# Side-chain replacements in a minibinder against Tdi1

The target is the T6SS immunity protein Tdi1 domain-containing protein from Lysobacter capsici.

Target sequence: MRMSLFKTFLERYGEPSPARKPDAAELTAAAKHLPDELIEFFRDHGVGQYENGLFRTVTPTWAKPLAEAWGEPRAADSIFLVDAFGSFIYRDGEENHLVNVWSDTRIELFPEVTDVFDAQLCDPGFLKNIMLRPAFRAASKRLGPLADDECFGFFPAIALGGDGSVESLRKVKVREHLALLAQL

Starting binder sequence: RRRPRFYAKYEKDDDDGDSYLKVKPVDDEDPDPDFEFFAGALSSAASGDDDDAANFEAFKDDDGNYYLKLL

Structure prediction before any mutation:
């Protein structure tokens, strides 16, 4: 695992903060479904928050309840990233998918995990339009930082005719929020 | 088993360097009302407090695929 993999991402974002080192059981479970270079990235740098919590790397073991709440069995053992609105990225075979929970859209990402990190997560348009960095910043100023089990959610939900405004955002428990949105 | 409202593919055009979401209808039906709702919601949510940035440029190709150009 040499400097070229994840180099752009690490230069852009540095180490996660706060971070934790996954234990051996978490890495063993993750290795069944995620490519070796991502397992080494998790081992070397830990999992945790980037951009003040706009998104965070997670282990599939930690994130399994989110896949269950959303009703996405293909993600149950392969989620590796969650954003501040409860959307998550998982791998299915050789494809990476973002489940965008507030628009109820499954977005196929680049097939190489290193390209997801080095290109897509470093793309200002992706951060702005898919991860909603402007709305995240505004909600964080008004509502404060998210705890590990929280996300921002639009109320009413966009699927129910909500206007998607920053003022409509609330802090919610991410697992409960996903279960609710999955029923709409 | 849950099925999403939309499928999309994130694409980068090598010629212009721009990024797109190519939005696919779930059941090969015309999603015009759902697409306009989706595009409107995405644009509103992506703006946050920054009103001076356009978020998407929407268009449809000759095959009926919908695209959102990420701005």
């Amino acid at each position: 695992m040499r400097m070229s993999l994840f180099k752009t991402f690490l230069e852009r974002y540095g180490e996660p903060s706060p971070a934790r080192k996954p234990d051996a059981a978490e890495l063993t479970a993750a290795a069944k479904h995620l490519p070796d270079e991502l397992i080494e990235f998790f081992r070397d740098h830990g999992v945790g928050q980037y951009e003040n919590g706009l998104f965070r790397t997670v282990t599939p073991t930690w994130a399994k309840p989110l896949a269950e709440a959303w009703g996405e069995p293909r993600a149950a053992d392969s989620i590796f990233l969650v954003d501040a609105f409860g959307s998550f990225i998982y791998r299915d075979g050789e494809e990476n998918h973002l489940v965008n929970v507030w628009s109820d859209t499954r977005i196929e990402l680049f097939p190489e995990v290193t390209d997801v990190f080095d290109a897509q997560l470093c793309d200002p348009g992706f951060l702005k339009n898919i991860m909603l960095r402007p709305a995240f910043r505004a909600a964080s100023k008004r509502l404060g930082p998210l705890a590990d089990d929280e996300c921002f959610g639009f109320f009413p939900a966009i699927a129910l005719g909500g206007d998607g405004s920053v003022e409509s955002l609330r802090k919610v428990k991410v697992r409960e929020h996903l279960a609710l949105l999955a029923q709409l | 088993r849950r099925r999403p409202r939309f499928y999309a593919k994130y694409e980068k055009d090598d010629d212009d360097g721009d990024s797109y979401l190519k939005v696919k209808p779930v059941d090969d039906e015309d999603p015009d009302p759902d697409f306009e709702f989706f595009a409107g919601a995405l644009s509103s949510a992506a703006s946050g407090d920054d009103d001076d940035a356009a978020n998407f440029e929407a268009f449809k190709d000759d095959d009926g695929n919908y695209y959102l150009k990420l701005l």

All structures and binding outcomes described here are computed, not measured.

## Arg5 to Tyr, Tyr7 to Glu, Leu70 to Trp

Replacing Arg5 with Tyr, Tyr7 with Glu and Leu70 with Trp leaves the binder with weaker predicted binding. Tyr5 keeps the backbone hydrogen bonds to target Asp104, Glu7 forms a salt bridge with target Arg106, and Trp70 reaches beyond target Asn129 to Ile130. These contacts do not explain the decline. The starting design remains the current lead.

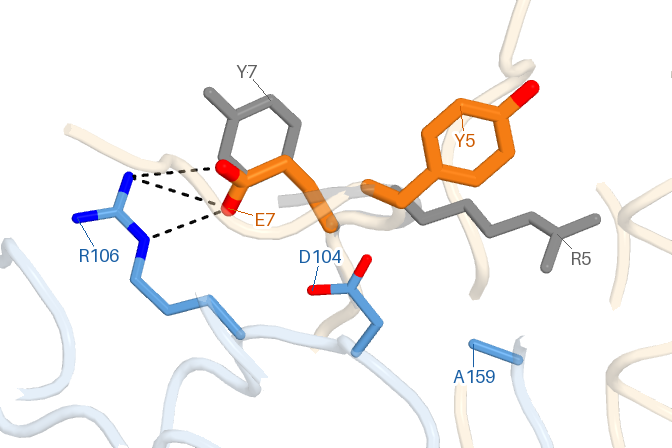
Arg5 to Tyr and Tyr7 to Glu with target Asp104, Arg106 and Ala159, showing old side chains in gray, new ones in orange and target residues in blue. Dashes in these pictures mark polar contacts in a single prediction; a bond that most other predictions lack is treated as absent in the text.

## Tyr7 to Glu, Ala54 to Pro

The variant with Tyr7 to Glu and Ala54 to Pro has higher predicted affinity and becomes the current lead. On the binder's first strand, Glu7 adds charge pairing with target Arg106, where tyrosine only packed. In a loop, Ala54 grazed target Lys128, whereas Pro54 rests on target Leu132, and its neighbors gain contacts with target Lys128, Asn129 and Pro134. Proline may steady this loop, although neither replacement is isolated.

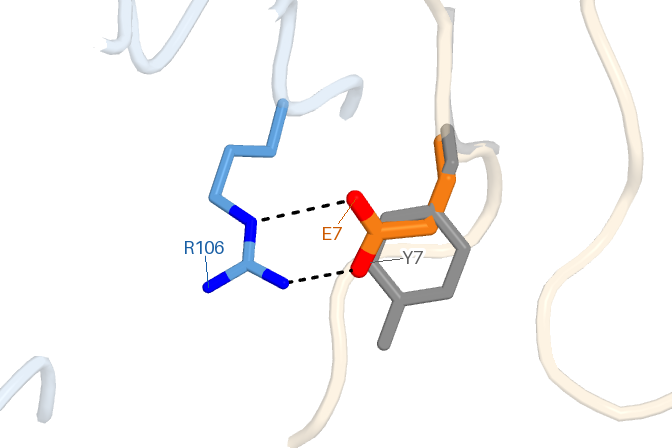
Tyr7 to Glu beside target Arg106.

## Lys12 to Val, Leu21 to Tyr

If Lys12 became Val and Leu21 became Tyr, binding would probably be severely compromised. Val12 loses a marginal contact with target Phe110. Tyr21, on the second strand, touches target Ile130 as well as Ile107, but binder Tyr10 loses its backbone pairing with target Glu108. The larger ring may push the paired strands apart. Neither replacement is kept.

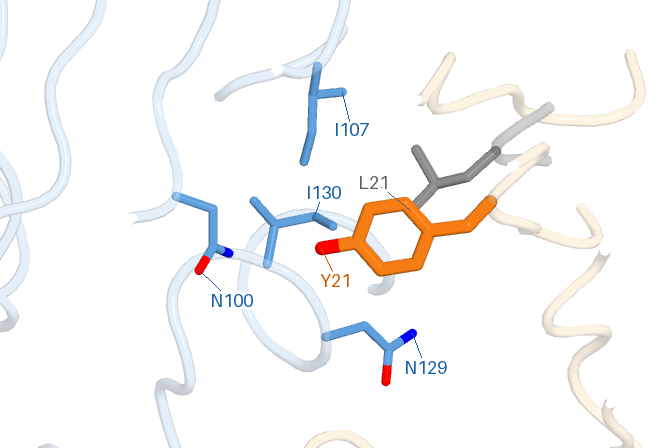
Leu21 to Tyr with target Asn100, Ile107, Asn129 and Ile130.

## Leu42 to Met, Ala53 to Ser, Phe56 to Tyr

Leu42 to Met, Ala53 to Ser and Phe56 to Tyr leave the binder about equally good in prediction. Met42, in the helix, lies against target Trp102 as leucine did. Ser53 loses a backbone hydrogen bond to target Lys128, while Tyr56 trades packing on target Ile130 for a hydrogen bond to the target Asn129 backbone. These changes may offset one another, and the current lead stands.

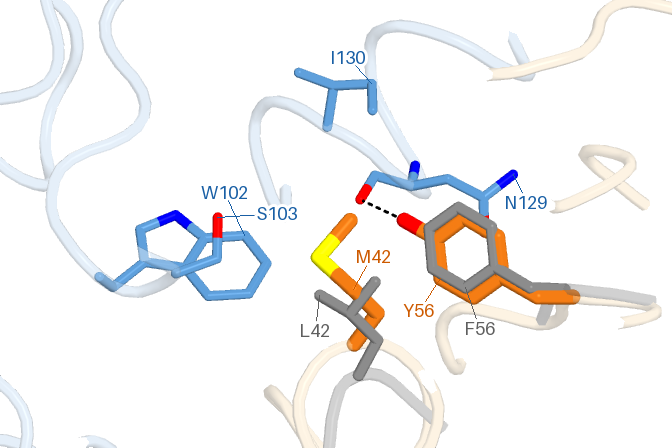
Leu42 to Met and Phe56 to Tyr with target Trp102, Ser103, Asn129 and Ile130.

## Pro4 to Leu, Ala8 to Ser

With Pro4 to Leu and Ala8 to Ser, predicted affinity falls below that of the current lead, which is retained. Leu4 touches target Trp70, Asp104 and Thr105 in addition to Arg106. Ser8 preserves strand pairing but exchanges packing on target Ile107 for a hydrogen bond to the target Arg106 backbone. A hydroxyl may suit this nonpolar spot poorly, or removing proline may loosen the approach to the strand.

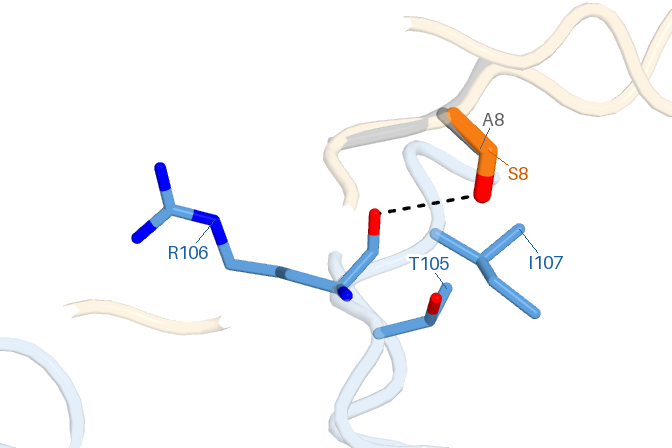
Ala8 to Ser with target Thr105, Arg106 and Ile107.

## Arg5 to Lys, Ala45 to Pro

Were Arg5 changed to Lys and Ala45 to Pro, binding would probably improve, and this variant becomes the current lead. Lys5 stays paired with the target Asp104 backbone. Just after the helix, Ala45 only brushed target Phe154 and Gly164, whereas Pro45 nestles among target Trp102, Leu132, Phe154 and Ile158. A compact nonpolar ring filling this hydrophobic pocket is the likelier source of the gain, though it is not tested alone.

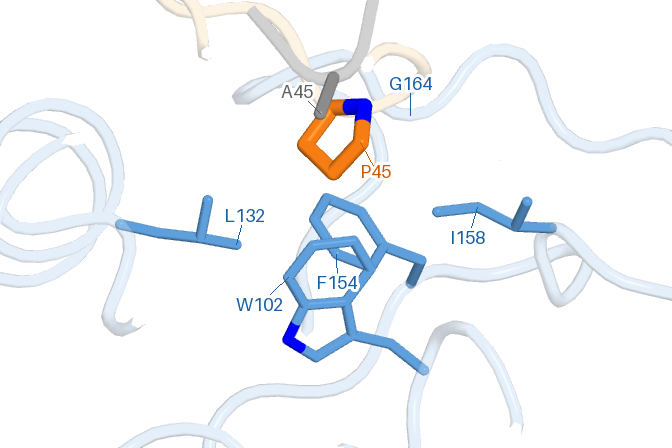
Ala45 to Pro with target Trp102, Leu132, Phe154, Ile158 and Gly164.

## Pro54 to Arg, Phe56 to Trp, Leu70 to Phe

Pro54 to Arg, Phe56 to Trp and Leu70 to Phe leave the binder far weaker in the model. Arg54 abandons target Leu132 and Trp56 abandons target Asn129, and neither finds another stable partner. Phe70 adds contact with target Ile130, evidently too little to compensate. The bulkier residues may fit poorly around this target helix. None is carried forward.

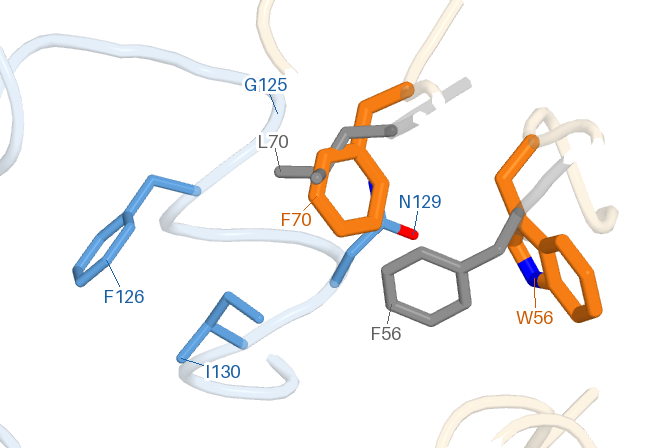
Leu70 to Phe and Phe56 to Trp with target Gly125, Phe126, Asn129 and Ile130.

## Leu21 to Tyr, Pro45 to Phe, Asn55 to Leu

The variant carrying Leu21 to Tyr, Pro45 to Phe and Asn55 to Leu has sharply reduced predicted affinity and is set aside. It cannot be placed reliably on the target, so its contacts are unknown. In the current lead, Leu21 meets target Ile107, Pro45 fills the pocket and Asn55 makes a backbone hydrogen bond to target Asn129. Phenylalanine may overfill the pocket, and Tyr21 is suspect because it recurs in a large decline.

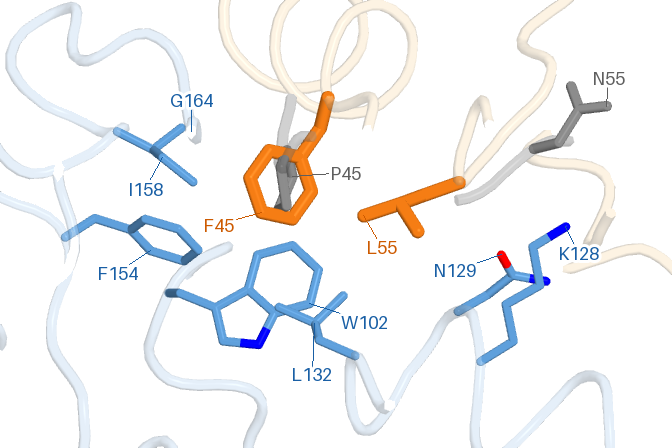
Pro45 to Phe and Asn55 to Leu with target Trp102, Lys128, Asn129, Leu132, Phe154 and Ile158.

## Tyr10 to Phe, Leu71 to Tyr

If Tyr10 became Phe and Leu71 became Tyr, binding would probably be little changed. Phe10 lacks tyrosine's hydrogen bond to target Asp123 but still packs against target Phe110, Gln120 and Phe126, while binder Lys12 now pairs with that aspartate. The ring thus seems more important than its hydroxyl. Terminal Tyr71 gains a backbone hydrogen bond to target Asn129. The current lead is unchanged.

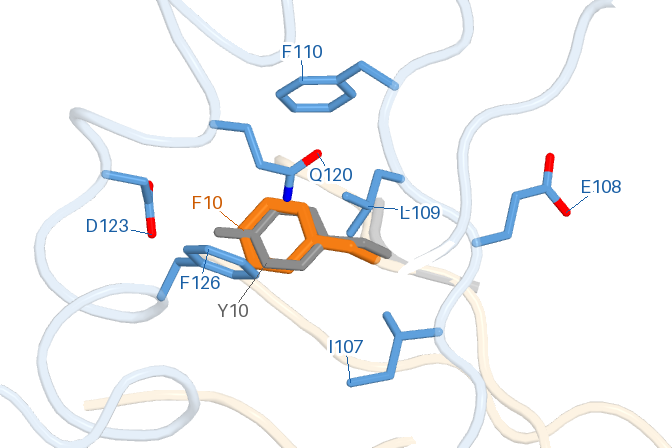
Tyr10 to Phe with target Glu108, Phe110, Gln120, Asp123 and Phe126.

## Tyr10 to Phe, Pro33 to Ala, Ala46 to Thr

Tyr10 to Phe, Pro33 to Ala and Ala46 to Thr make the binder stronger in prediction, and all enter the current lead. Phe10 again keeps its aromatic packing as binder Lys12 bridges to target Asp123. Ala33, like proline, has no lasting target contact. Thr46 retains backbone bonding with target Gly164, and binder Ser47 gains contact with target Pro134. Because Phe10 also appears in a neutral variant, the other replacements may contribute, perhaps by adjusting the helix and adjoining loop.

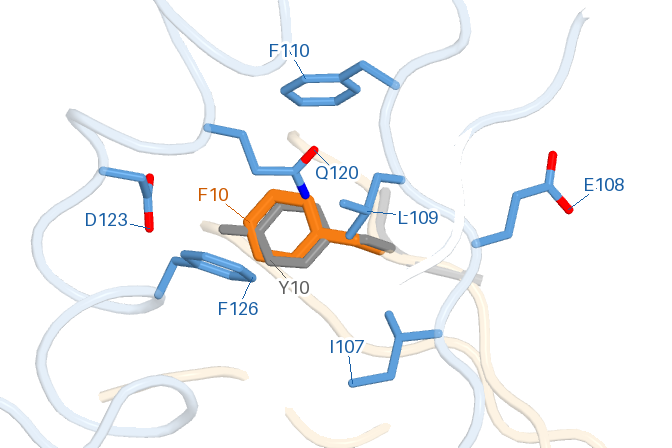
Tyr10 to Phe with target Ile107, Glu108, Leu109, Phe110, Gln120, Asp123 and Phe126.

## Ser19 to Arg, Leu71 to Asn

With Ser19 to Arg and Leu71 to Asn, predicted affinity decreases relative to the current lead, so neither is adopted. Arg19 turns serine's hydrogen bond with target Asp123 into a salt bridge, but binder Lys12 loses its own, suggesting competition for the carboxylate. Asn71 adds a backbone hydrogen bond to target Lys128, while binder Leu70 loses contact with target Gly125.

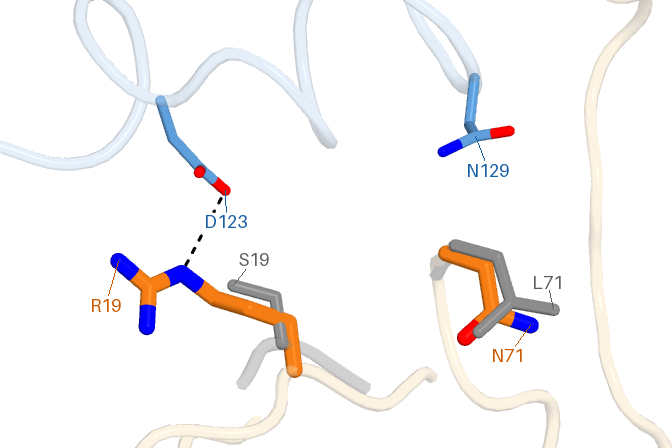
Leu71 to Asn and Ser19 to Arg with target Asp123 and Asn129.

## Val26 to Asp, Ala41 to Ile, Ser44 to Ala

Were Val26 changed to Asp, Ala41 to Ile and Ser44 to Ala, binding would probably be enhanced, making this variant the current lead. Loop position 26 has no persistent target contact either way. In the helix, Ala41 scarcely reached target Trp102, whereas Ile41 packs against target Ser103 and Ile158. Ala44 keeps serine's contact with target Ile158. Better nonpolar coverage of that isoleucine plausibly explains the joint gain.

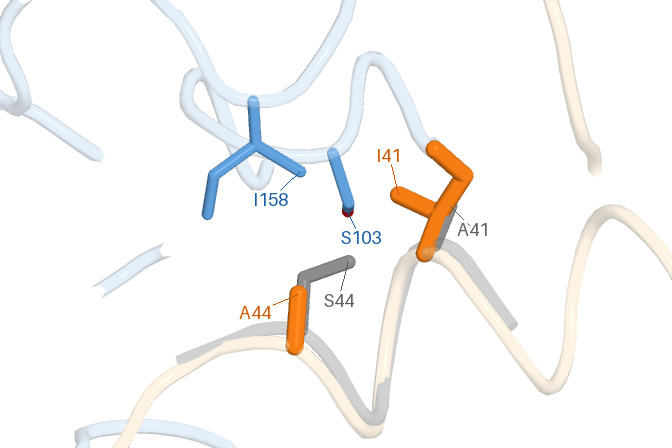
Ser44 to Ala and Ala41 to Ile with target Ser103 and Ile158.

## Pro25 to Leu, Leu71 to Tyr

Pro25 to Leu and Leu71 to Tyr leave the binder's predicted strength about the same. Position 25 stays clear of the target. Tyr71 forms a backbone hydrogen bond to target Asn129, which leucine only skimmed, but binder Phe56 and Leu70 lose their packing there. The exchange appears to bring no net benefit, and the current lead stays.

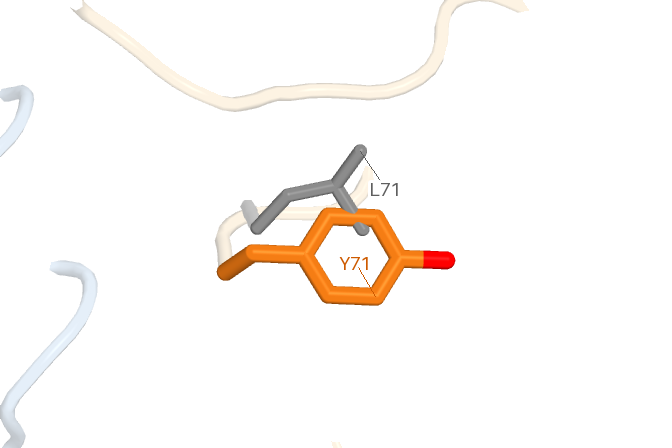
Leu71 to Tyr, with no target residue near enough to be drawn.

## Phe38 to His, Leu70 to Gly, Leu71 to Asp

The variant with Phe38 to His, Leu70 to Gly and Leu71 to Asp has much lower predicted affinity and is not kept. His38 hydrogen-bonds to target Thr105, where phenylalanine packed. Gly70 gives up leucine's packing on target Gly125 and Asn129, and Asp71 forms a salt bridge with target Lys128. The new polar contacts apparently cannot replace the lost hydrophobic bulk, and glycine may also destabilize the binder's last strand.

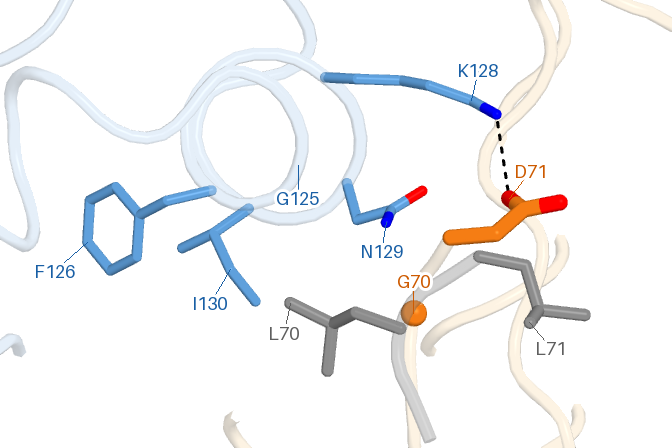
Leu70 to Gly and Leu71 to Asp with target Gly125, Phe126, Lys128, Asn129 and Ile130.

## Asp51 to Met, Ala53 to Gln, Leu71 to Phe

If Asp51 became Met, Ala53 became Gln and Leu71 became Phe, binding would probably be largely unaffected. Met51 loses a faint contact with target Lys128, Gln53 remains as peripheral as alanine, and Phe71 hydrogen-bonds through its backbone to target Asn129. These side chains seem to contribute little, and the current lead is retained.

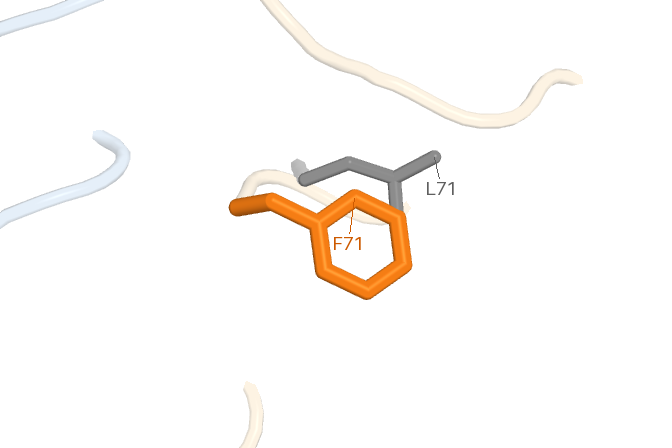
Leu71 to Phe, shown without target residues because none lies close enough.

## Final design and interface requirements

The best design is the variant that introduces Asp26, Ile41 and Ala44. It also inherits Lys5, Glu7, Phe10, Ala33, Pro45, Thr46 and Pro54. It is predicted to bind far better than the starting design, with a confidently modelled interface.

Final binder sequence: RRRPKFEAKFEKDDDDGDSYLKVKPDDDEDPDADFEFFAGILSAPTSGDDDDAPNFEAFKDDDGNYYLKLL

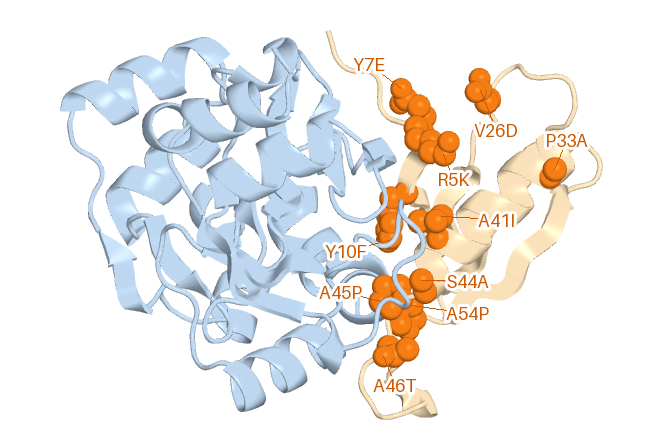
The final complex, with the target in pale blue, the binder in pale orange and side chains that differ from the start as orange spheres.

The predictions favor a binder whose residues 5 to 10 pair backbone to backbone with target Asp104, Arg106 and Glu108. Along this strand, they favor an acid at position 7 facing target Arg106, alanine at 8, and an aromatic ring at 10 against target Phe110 and Phe126. Binder Arg2 pairs with target Asp104, while binder Lys12 and the small Ser19 share target Asp123.

The hydrophobic patch of target Trp102, Leu132, Phe154 and Ile158 appears to prefer proline at binder position 45, supported by nonpolar side chains at 41, 42 and 44. Binder Leu21, Phe38, Pro54, Phe56 and Leu70 are worth preserving, whereas positions 51, 53 and 71 appear more tolerant.

Although these replacements are only assessed in combination, the predictions argue against tyrosine at binder position 21, phenylalanine at 45, tryptophan at 56, and aromatics or glycine at 70. They also discourage adding a competing positive charge near target Asp123 or trading nonpolar packing for extra polar contacts.